Q: What are the two sequences?

A: The target is a PemK/MazF family toxin from a Bacteroidota type II toxin-antitoxin system: MLIRPVVILAETSLDITTCFITTQVQWQESTDALLTPNIINGLKKPSLIRTSKIATLSKSLVKGVLGRLTVTEIANLDTKLKLLLQIS

The starting design is a 90-residue minibinder: QKKVKIKNKKFLKKSKISESDFKDIEAFNIKEAKKRAKGVKESEISAEDAQIVWLEFSKKEAKEAIKQYKKNHKKTDELLEKYFAKKLNQ

Computed backbone of the complex, before any changes:
């Protein structure tokens, strides 16, 4: 059994576009968004949103909700996505 | 009015997602979330809230997800452009 937390960026009726989350913070890259655990995001360990690991996947793979990003966390993620995707 | 364009579209084609990306390395972080997520419905999944969710796969399902990922890179480009177009209009 394989388990992966992700943040949802976009959806269709059947699919979600996601960034993978990892607790392997020692491998942080400049495009990663660091998450500190808090009651809103539902994480238990310092984690990275890996903007380099973007996938559109079926909603049927989702088993539960951990939480959501705060406004500040969304802003930081957007900054990292803009850097990676080279959006002006 | 300007539209959002992703200039680094080749990155999404080169993005490597493998079976190791679906391993449950955060299993101990997820354990309490499973208890709290009991009874959560799929209708509660929403991109508008920037939800953090967890995915669960068999090894077979992970292989299918990788195949789907390779097929879906154009869809991913389109959805990301829409995501940022909304942000520019706010």
């Amino acid at each position: 059994m394989l388990i992966r937390p992700v943040v949802i960026l976009a959806e269709t009726s059947l699919d979600i576009t996601t960034c993978f989350i990892t607790t392997q913070v020692q491998w942080q890259e400049s495009t990663d968004a660091l998450l500190t655990p808090n009651i809103i995001n539902g994480l238990k360990k310092p984690s990275l949103i890996r903007t380099s690991k973007i996938a559109t996947l079926s909603k049927s793979l989702v088993k539960g909700v951990l939480g959501r990003l705060t406004v500040t966390e969304i802003a930081n993620l957007d900054t990292k996505l803009k850097l990676l995707l080279q959006i002006s | 009015q300007k539209k959002v364009k992703i200039k680094n579209k080749k990155f999404l084609k080169k993005s490597k997602i493998s079976e190791s990306d679906f391993k449950d390395i955060e299993a101990f972080n997820i354990k309490e979330a499973k208890k709290r997520a009991k009874g959560v419905k799929e209708s509660e999944i929403s991109a508008e809230d920037a939800q953090i969710v967890w995915l669960e796969f068999s090894k077979k399902e992970a292989k299918e997800a990788i195949k789907q990922y390779k097929k879906n890179h154009k869809k991913t480009d389109e959805l990301l452009e829409k995501y940022f177009a909304k942000k520019l209009n706010q």

Q: Where do they meet?

A: Binder strand 51–57 pairs with target residues 2–8 and 61–67. The binder's first helix and nearby loops cover target F20, S52–A55 and L84–I87, while its third helix runs from target T56 to D78. All structures and binding effects here are computed, with nothing measured. Each candidate swaps binder residues in the baseline, the best design so far.

Q: Take K7I, F11L, I25M and L79I. Loop K7 bonds to target L85's backbone, and loop I25 has little contact. Helical F11 touches target S52 and L84, and helical L79 target A10, T12 and T17. Is predicted binding tightened or loosened?

A: Loosened, by the look of it. L11 and M25 find new partners, but I7 loses the backbone bond and I79 loses target T17. Those losses may outweigh the gains.

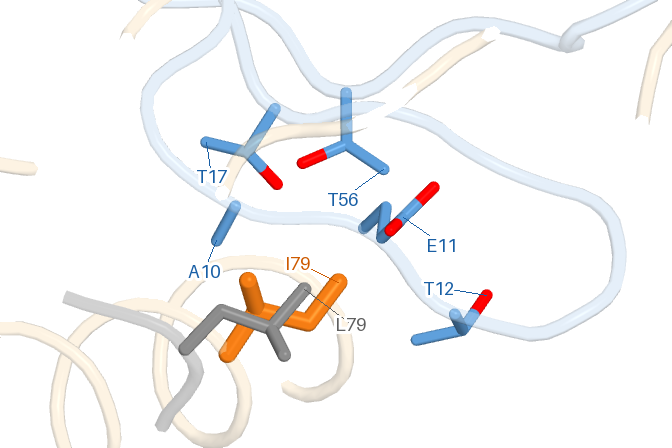
L79I beside target A10, T12 and T17, with the old side chain gray, the new one orange and target residues blue. Here and below, any dashes link polar atoms that lie close in one sampled model; the text counts only contacts that most of the models share.

Q: Loop residues K23 and A50 make backbone bonds to target R4 and L69, strand W54 touches target I3, K63, G64 and L66, and helical K87 salt-bridges target D78. Do K23I, A50W, W54D and K87N make a stronger predicted partner?

A: No, an equivalent one. The R4 bond and salt bridge go, but W50 and D54 keep their backbone bonds, and new contacts elsewhere may compensate. The baseline stays.

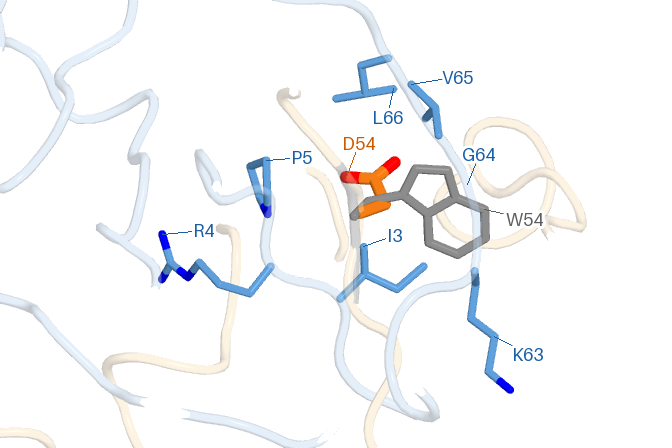
W54D near target I3, K63, G64 and L66.

Q: Loop K5 only grazes target Q86 and I87. Does K5Q help or harm predicted binding?

A: Neither, really. Q5 makes no lasting contact, so this position probably contributes little.

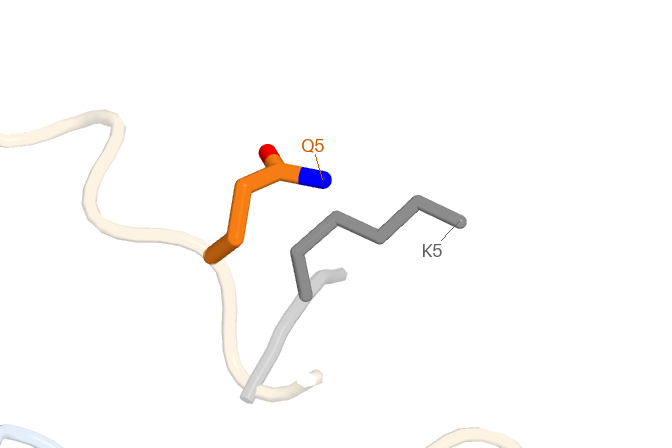
K5Q, with no target residue close enough to draw.

Q: Loop I6 rests against target L85 and I87. How does I6L affect the computed favourability of binding?

A: It is essentially unaffected. L6 touches the same residues, suggesting either hydrophobic shape serves.

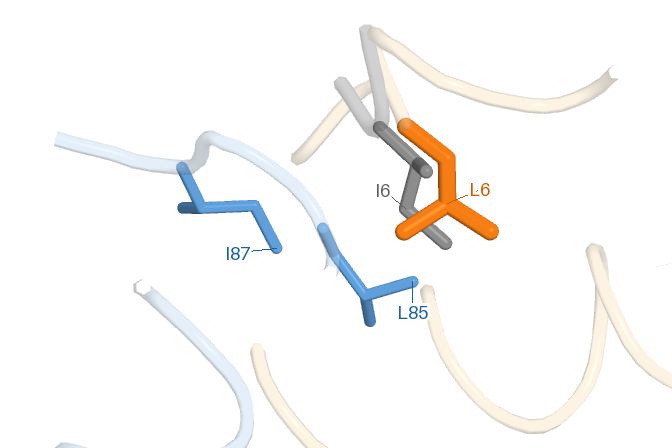
I6L beside target L85 and I87.

Q: I30, in the second helix, touches target I3. Where does I30V stand in predicted binding?

A: Level with the baseline. The shorter valine hardly reaches target I3, so that contact seems dispensable.

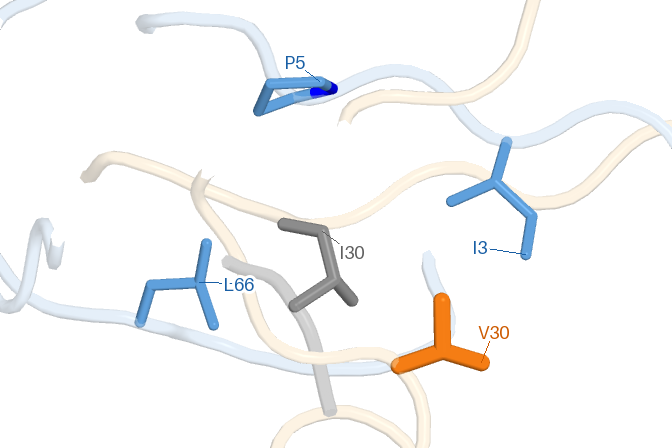
I30V near target I3, P5 and L66.

Q: Loop I17 touches target F20, K53 and A55, and helical T76 hydrogen-bonds to target T56. With I17F and T76N, is affinity predicted to fall or rise?

A: It falls. N76 keeps the bond and F17 adds target I54, so the contacts don't explain the loss.

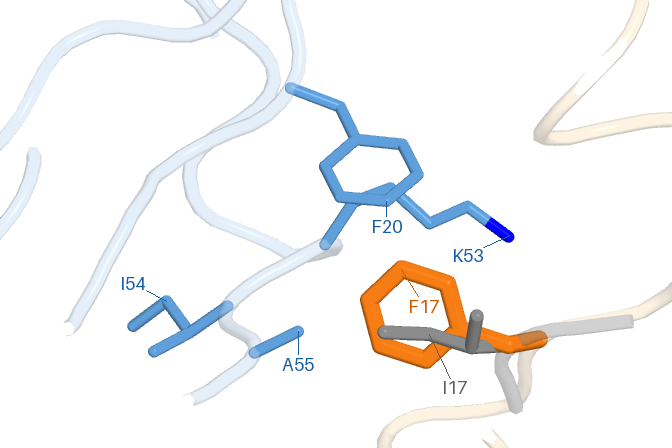
I17F among target F20, K53, I54 and A55.

Q: F57 ends the strand, touching target L2 and L61. Does F57M tighten or loosen modelled binding?

A: It tightens it, and this becomes the baseline. M57 keeps target L61 and its backbone bond to target L2, though it no longer rests against L2. Binder F22 now reaches target L57, and binder D24 bonds to target T23. Flexible methionine may let that loop settle.

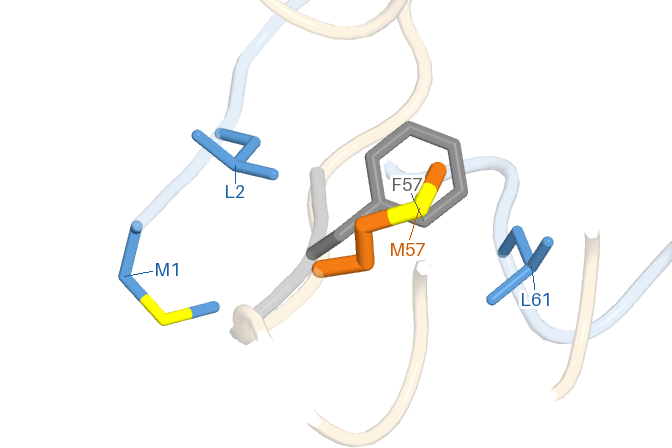
F57M beside target M1, L2 and L61.

Q: Consider E19I, F22L, L55I and L79S. Loop E19 grazes target L2, and loop F22 touches target L2, F20 and L57. Strand L55 meets target V6, L61 and V62, and helical L79 target A10 and T12. Is this a stronger predicted partner?

A: No, a weaker one. I19 gains target L2 and I55 keeps its partners, but L22 loses target L57 and its backbone bonds, while S79 shifts to target T17. Reduced hydrophobic cover is a plausible cause.

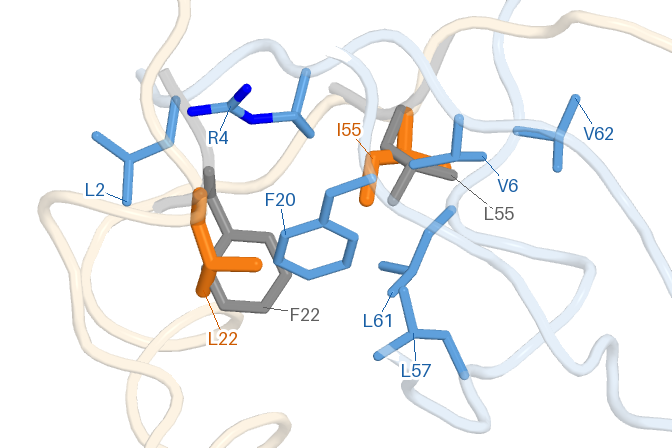
L55I and F22L with target L2, V6, F20, L57, L61 and V62.

Q: Loop residues K23 and E26 touch target L2 and T23 respectively, helical I30 meets target I3, and L55 fills its hydrophobic patch. Do K23I, E26K, I30Q and L55G help or harm predicted binding?

A: They harm it greatly. I23 and Q30 find the target's first residues, K26 loses target T23, and G55 loses its packing and its backbone bond to target R4. Glycine probably leaves a cavity and loosens the strand, though the other swaps may contribute.

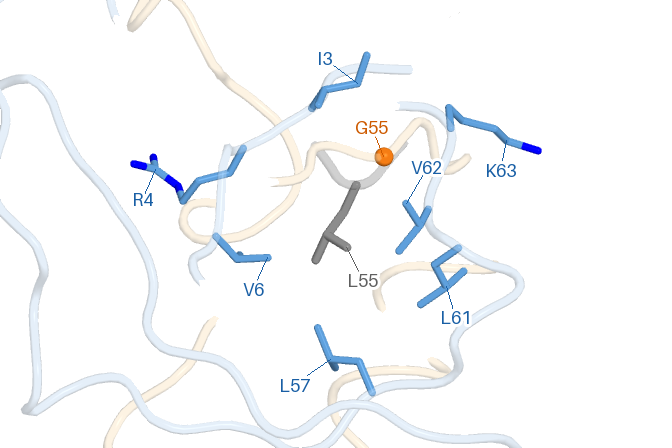
L55G near target R4, V6, L61 and V62.

Q: Helical N72 hydrogen-bonds to target T56's backbone. How does N72S, paired with L55V at that same patch, affect computed favourability?

A: It goes down. V55 keeps its partners and adds target R4 and L57, while S72 loses touch. The missing bond or valine's shorter, branched shape could be responsible.

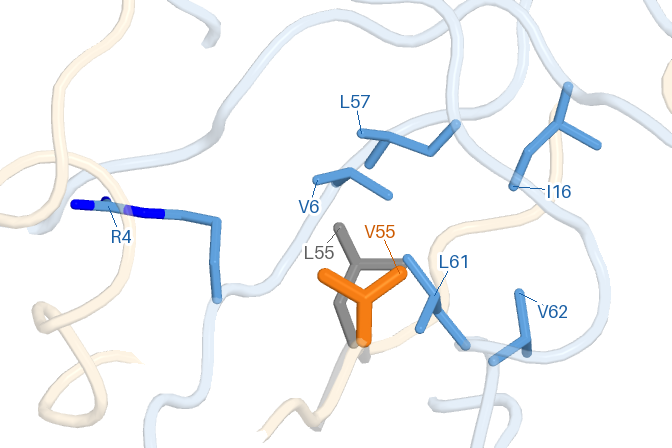
L55V among target V6, L57, L61 and V62.

Q: K7 contacts target L85 and Q86 from its loop, and L55 target V6, L61 and V62 from the strand. Where do K7S and L55D leave predicted binding?

A: Far behind the baseline, with no reliable bound arrangement to read contacts from. Burying aspartate's charge among hydrophobic side chains is the likely problem, although K7S is not tested separately.

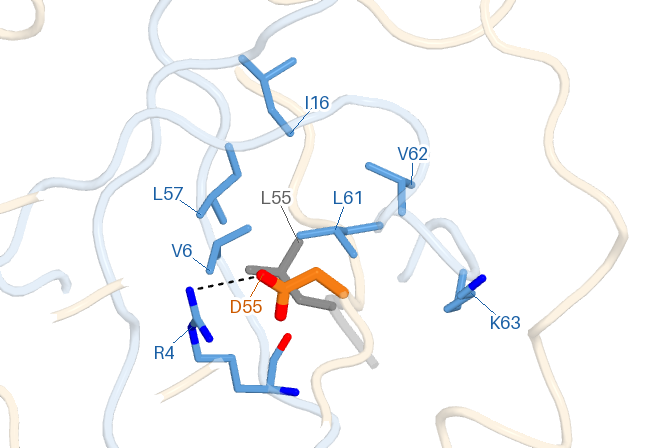
L55D with target V6, L61 and V62.

Q: Loop V40 touches target K63 and G64, and L80, in the third helix, target T17 and I54. Do V40F and L80M lose or gain predicted affinity?

A: They gain a great deal, and both enter the baseline. F40 adds target V62. M80 gives up target T17, keeps I54 and reaches L9, L81 and L85. Both seem to cover more hydrophobic surface, so neither gets sole credit.

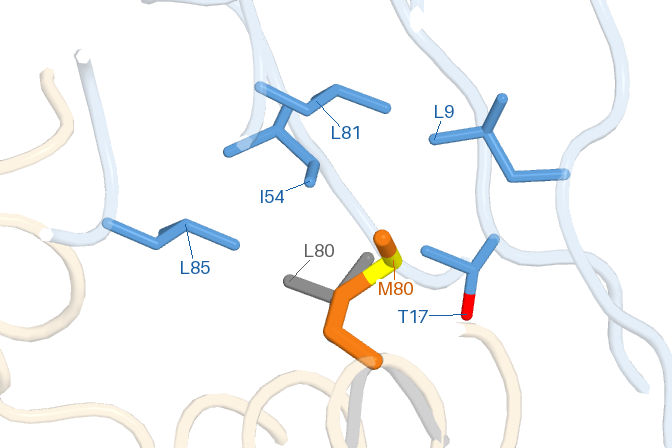
L80M among target L9, I54, L81 and L85.

Q: What about K5L, A33I, I45P and E56D? Loop K5 and helical A33 make little contact, loop I45 touches target K59 and V62, and strand E56 target M1, I3 and K63. Is modelled binding tighter or looser?

A: Much looser. L5 stays peripheral and I33 gains target I3, but P45 loses target K59 and D56 loses target M1 and I3. Aspartate's shorter reach and proline's rigidity may both hurt.

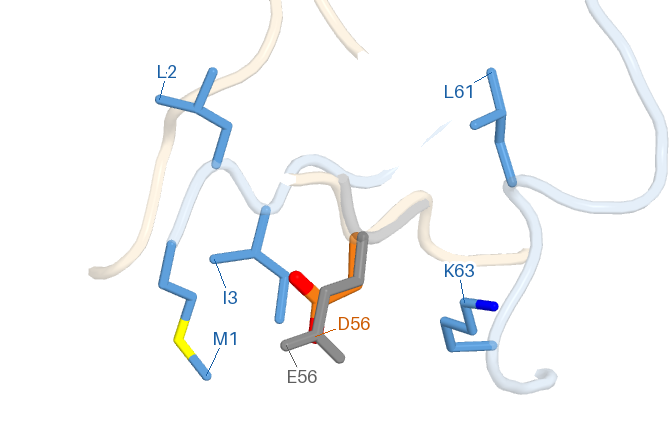
E56D near target M1, I3 and K63.

Q: Loop F22 lies against target L2, F20 and L57 and bonds to target I3's backbone. Does F22I give a stronger predicted partner?

A: No, a weaker one. I22 loses target L57 and the backbone bond, as leucine did. This lone swap suggests the ring is needed to span the patch.

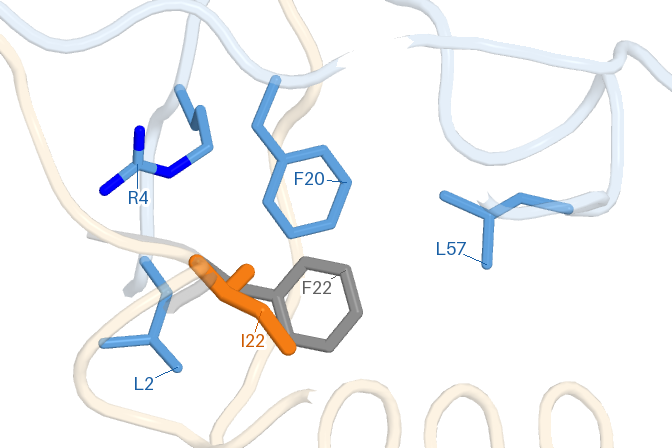
F22I among target L2, F20 and L57.

Q: Loop I45 touches target K59 and V62, and strand W54 covers target K63, G64 and L66. Do I45M and W54L help or harm predicted binding?

A: They harm it badly. M45 adds target I8 and I16, L54 turns toward target I3 and P5, and several loop hydrogen bonds vanish. Losing the ring is not a sufficient explanation, since the W54D candidate held level.

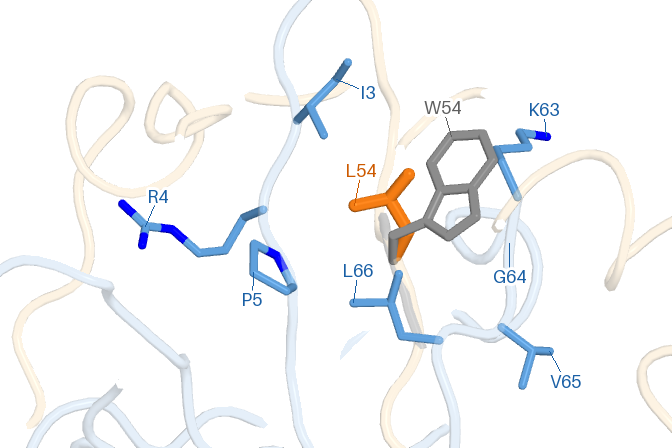
W54L near target I3, P5, K63 and L66.

Q: Helical L12 touches target L85, loop S15 bonds to the backbone of target S52 and I54, loop I25 meets target I3, and W54 lies as before. How do L12F, S15Q, I25S and W54F affect computed favourability?

A: It goes up, and all four join the baseline. Each keeps its partners, and Q15 also leans on target I54. That extra packing may help, but no swap is isolated.

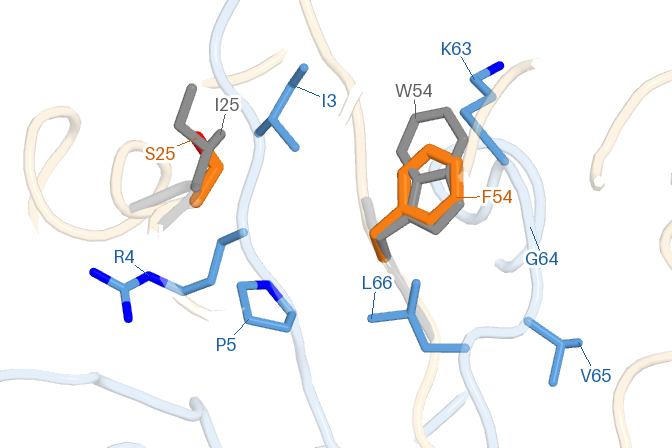
W54F and I25S with target I3, K63, G64 and L66.

Q: Take I17V, E26Y, A50P and A62E. In loops, I17 touches target F20 and K53, E26 salt-bridges target K45, and A50 meets target L69 and I74. A62 grazes target L2. Where does this candidate stand in predicted binding?

A: Far behind the baseline. P50 keeps its contacts and E62 reaches target L2, but V17 disengages, Y26 loses the salt bridge, and binder F22 loses target L2 and L57. A displaced loop is the likely cost.

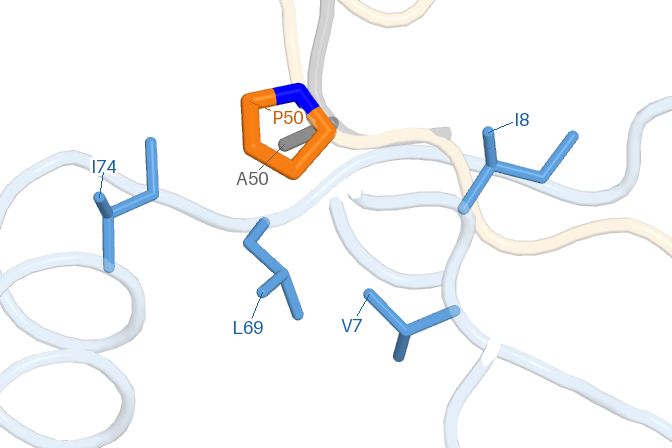
A50P beside target L69 and I74.

Q: Loop F40 covers target V62–V65, strand I52 touches target I21, N41, L43, L66, R68 and L69, loop S58 grazes target M1, and helical Y69 meets target A55. Do F40V, I52V, S58N and Y69A lose or gain predicted affinity?

A: They lose affinity. N58 gains target M1, but V40 and A69 largely disengage, and V52 no longer reaches target I21, N41 or L43. The smaller side chains probably leave gaps.

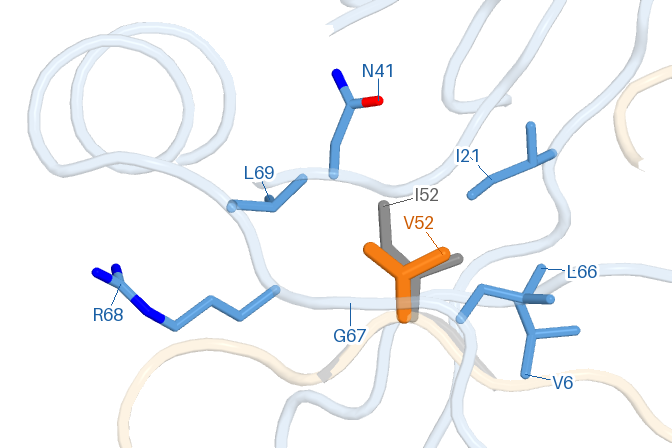
I52V near target I21, N41, L66 and L69.

Q: Which design is best overall?

A: The one carrying F57M, V40F, L80M, L12F, S15Q, I25S and W54F. Its interface is confidently modelled, and its predicted binding is far better than the start's: QKKVKIKNKKFFKKQKISESDFKDSEAFNIKEAKKRAKGFKESEISAEDAQIVFLEMSKKEAKEAIKQYKKNHKKTDELMEKYFAKKLNQ

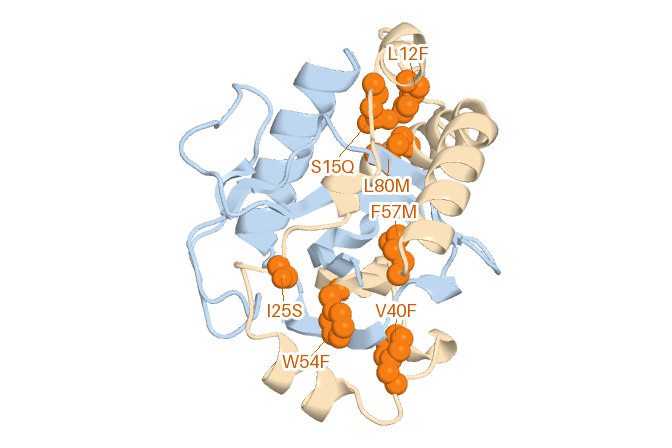
The final complex, with the target pale blue, the binder pale orange and changed side chains as orange spheres.

Q: What does this target want from a binder?

A: The predictions favor a backbone-paired strand at binder positions 51–57, with isoleucine at 52, leucine at 55 against target V6, L61 and V62, and methionine at 57. Around it they favor phenylalanine at 22 and, as a pair, phenylalanine at 40 with methionine at 80, covering hydrophobic target surface. Binder positions 5, 6 and 30 tolerate the modest swaps tried, while the needs of 54 remain unclear.

They disfavor smaller aliphatic residues at 22 and replacing L55, especially with glycine or aspartate. Changes to I17, I45, E56 and L79 also appear only in candidates predicted to be weaker. Apart from F22I, these warnings come from combined swaps, so they are less certain.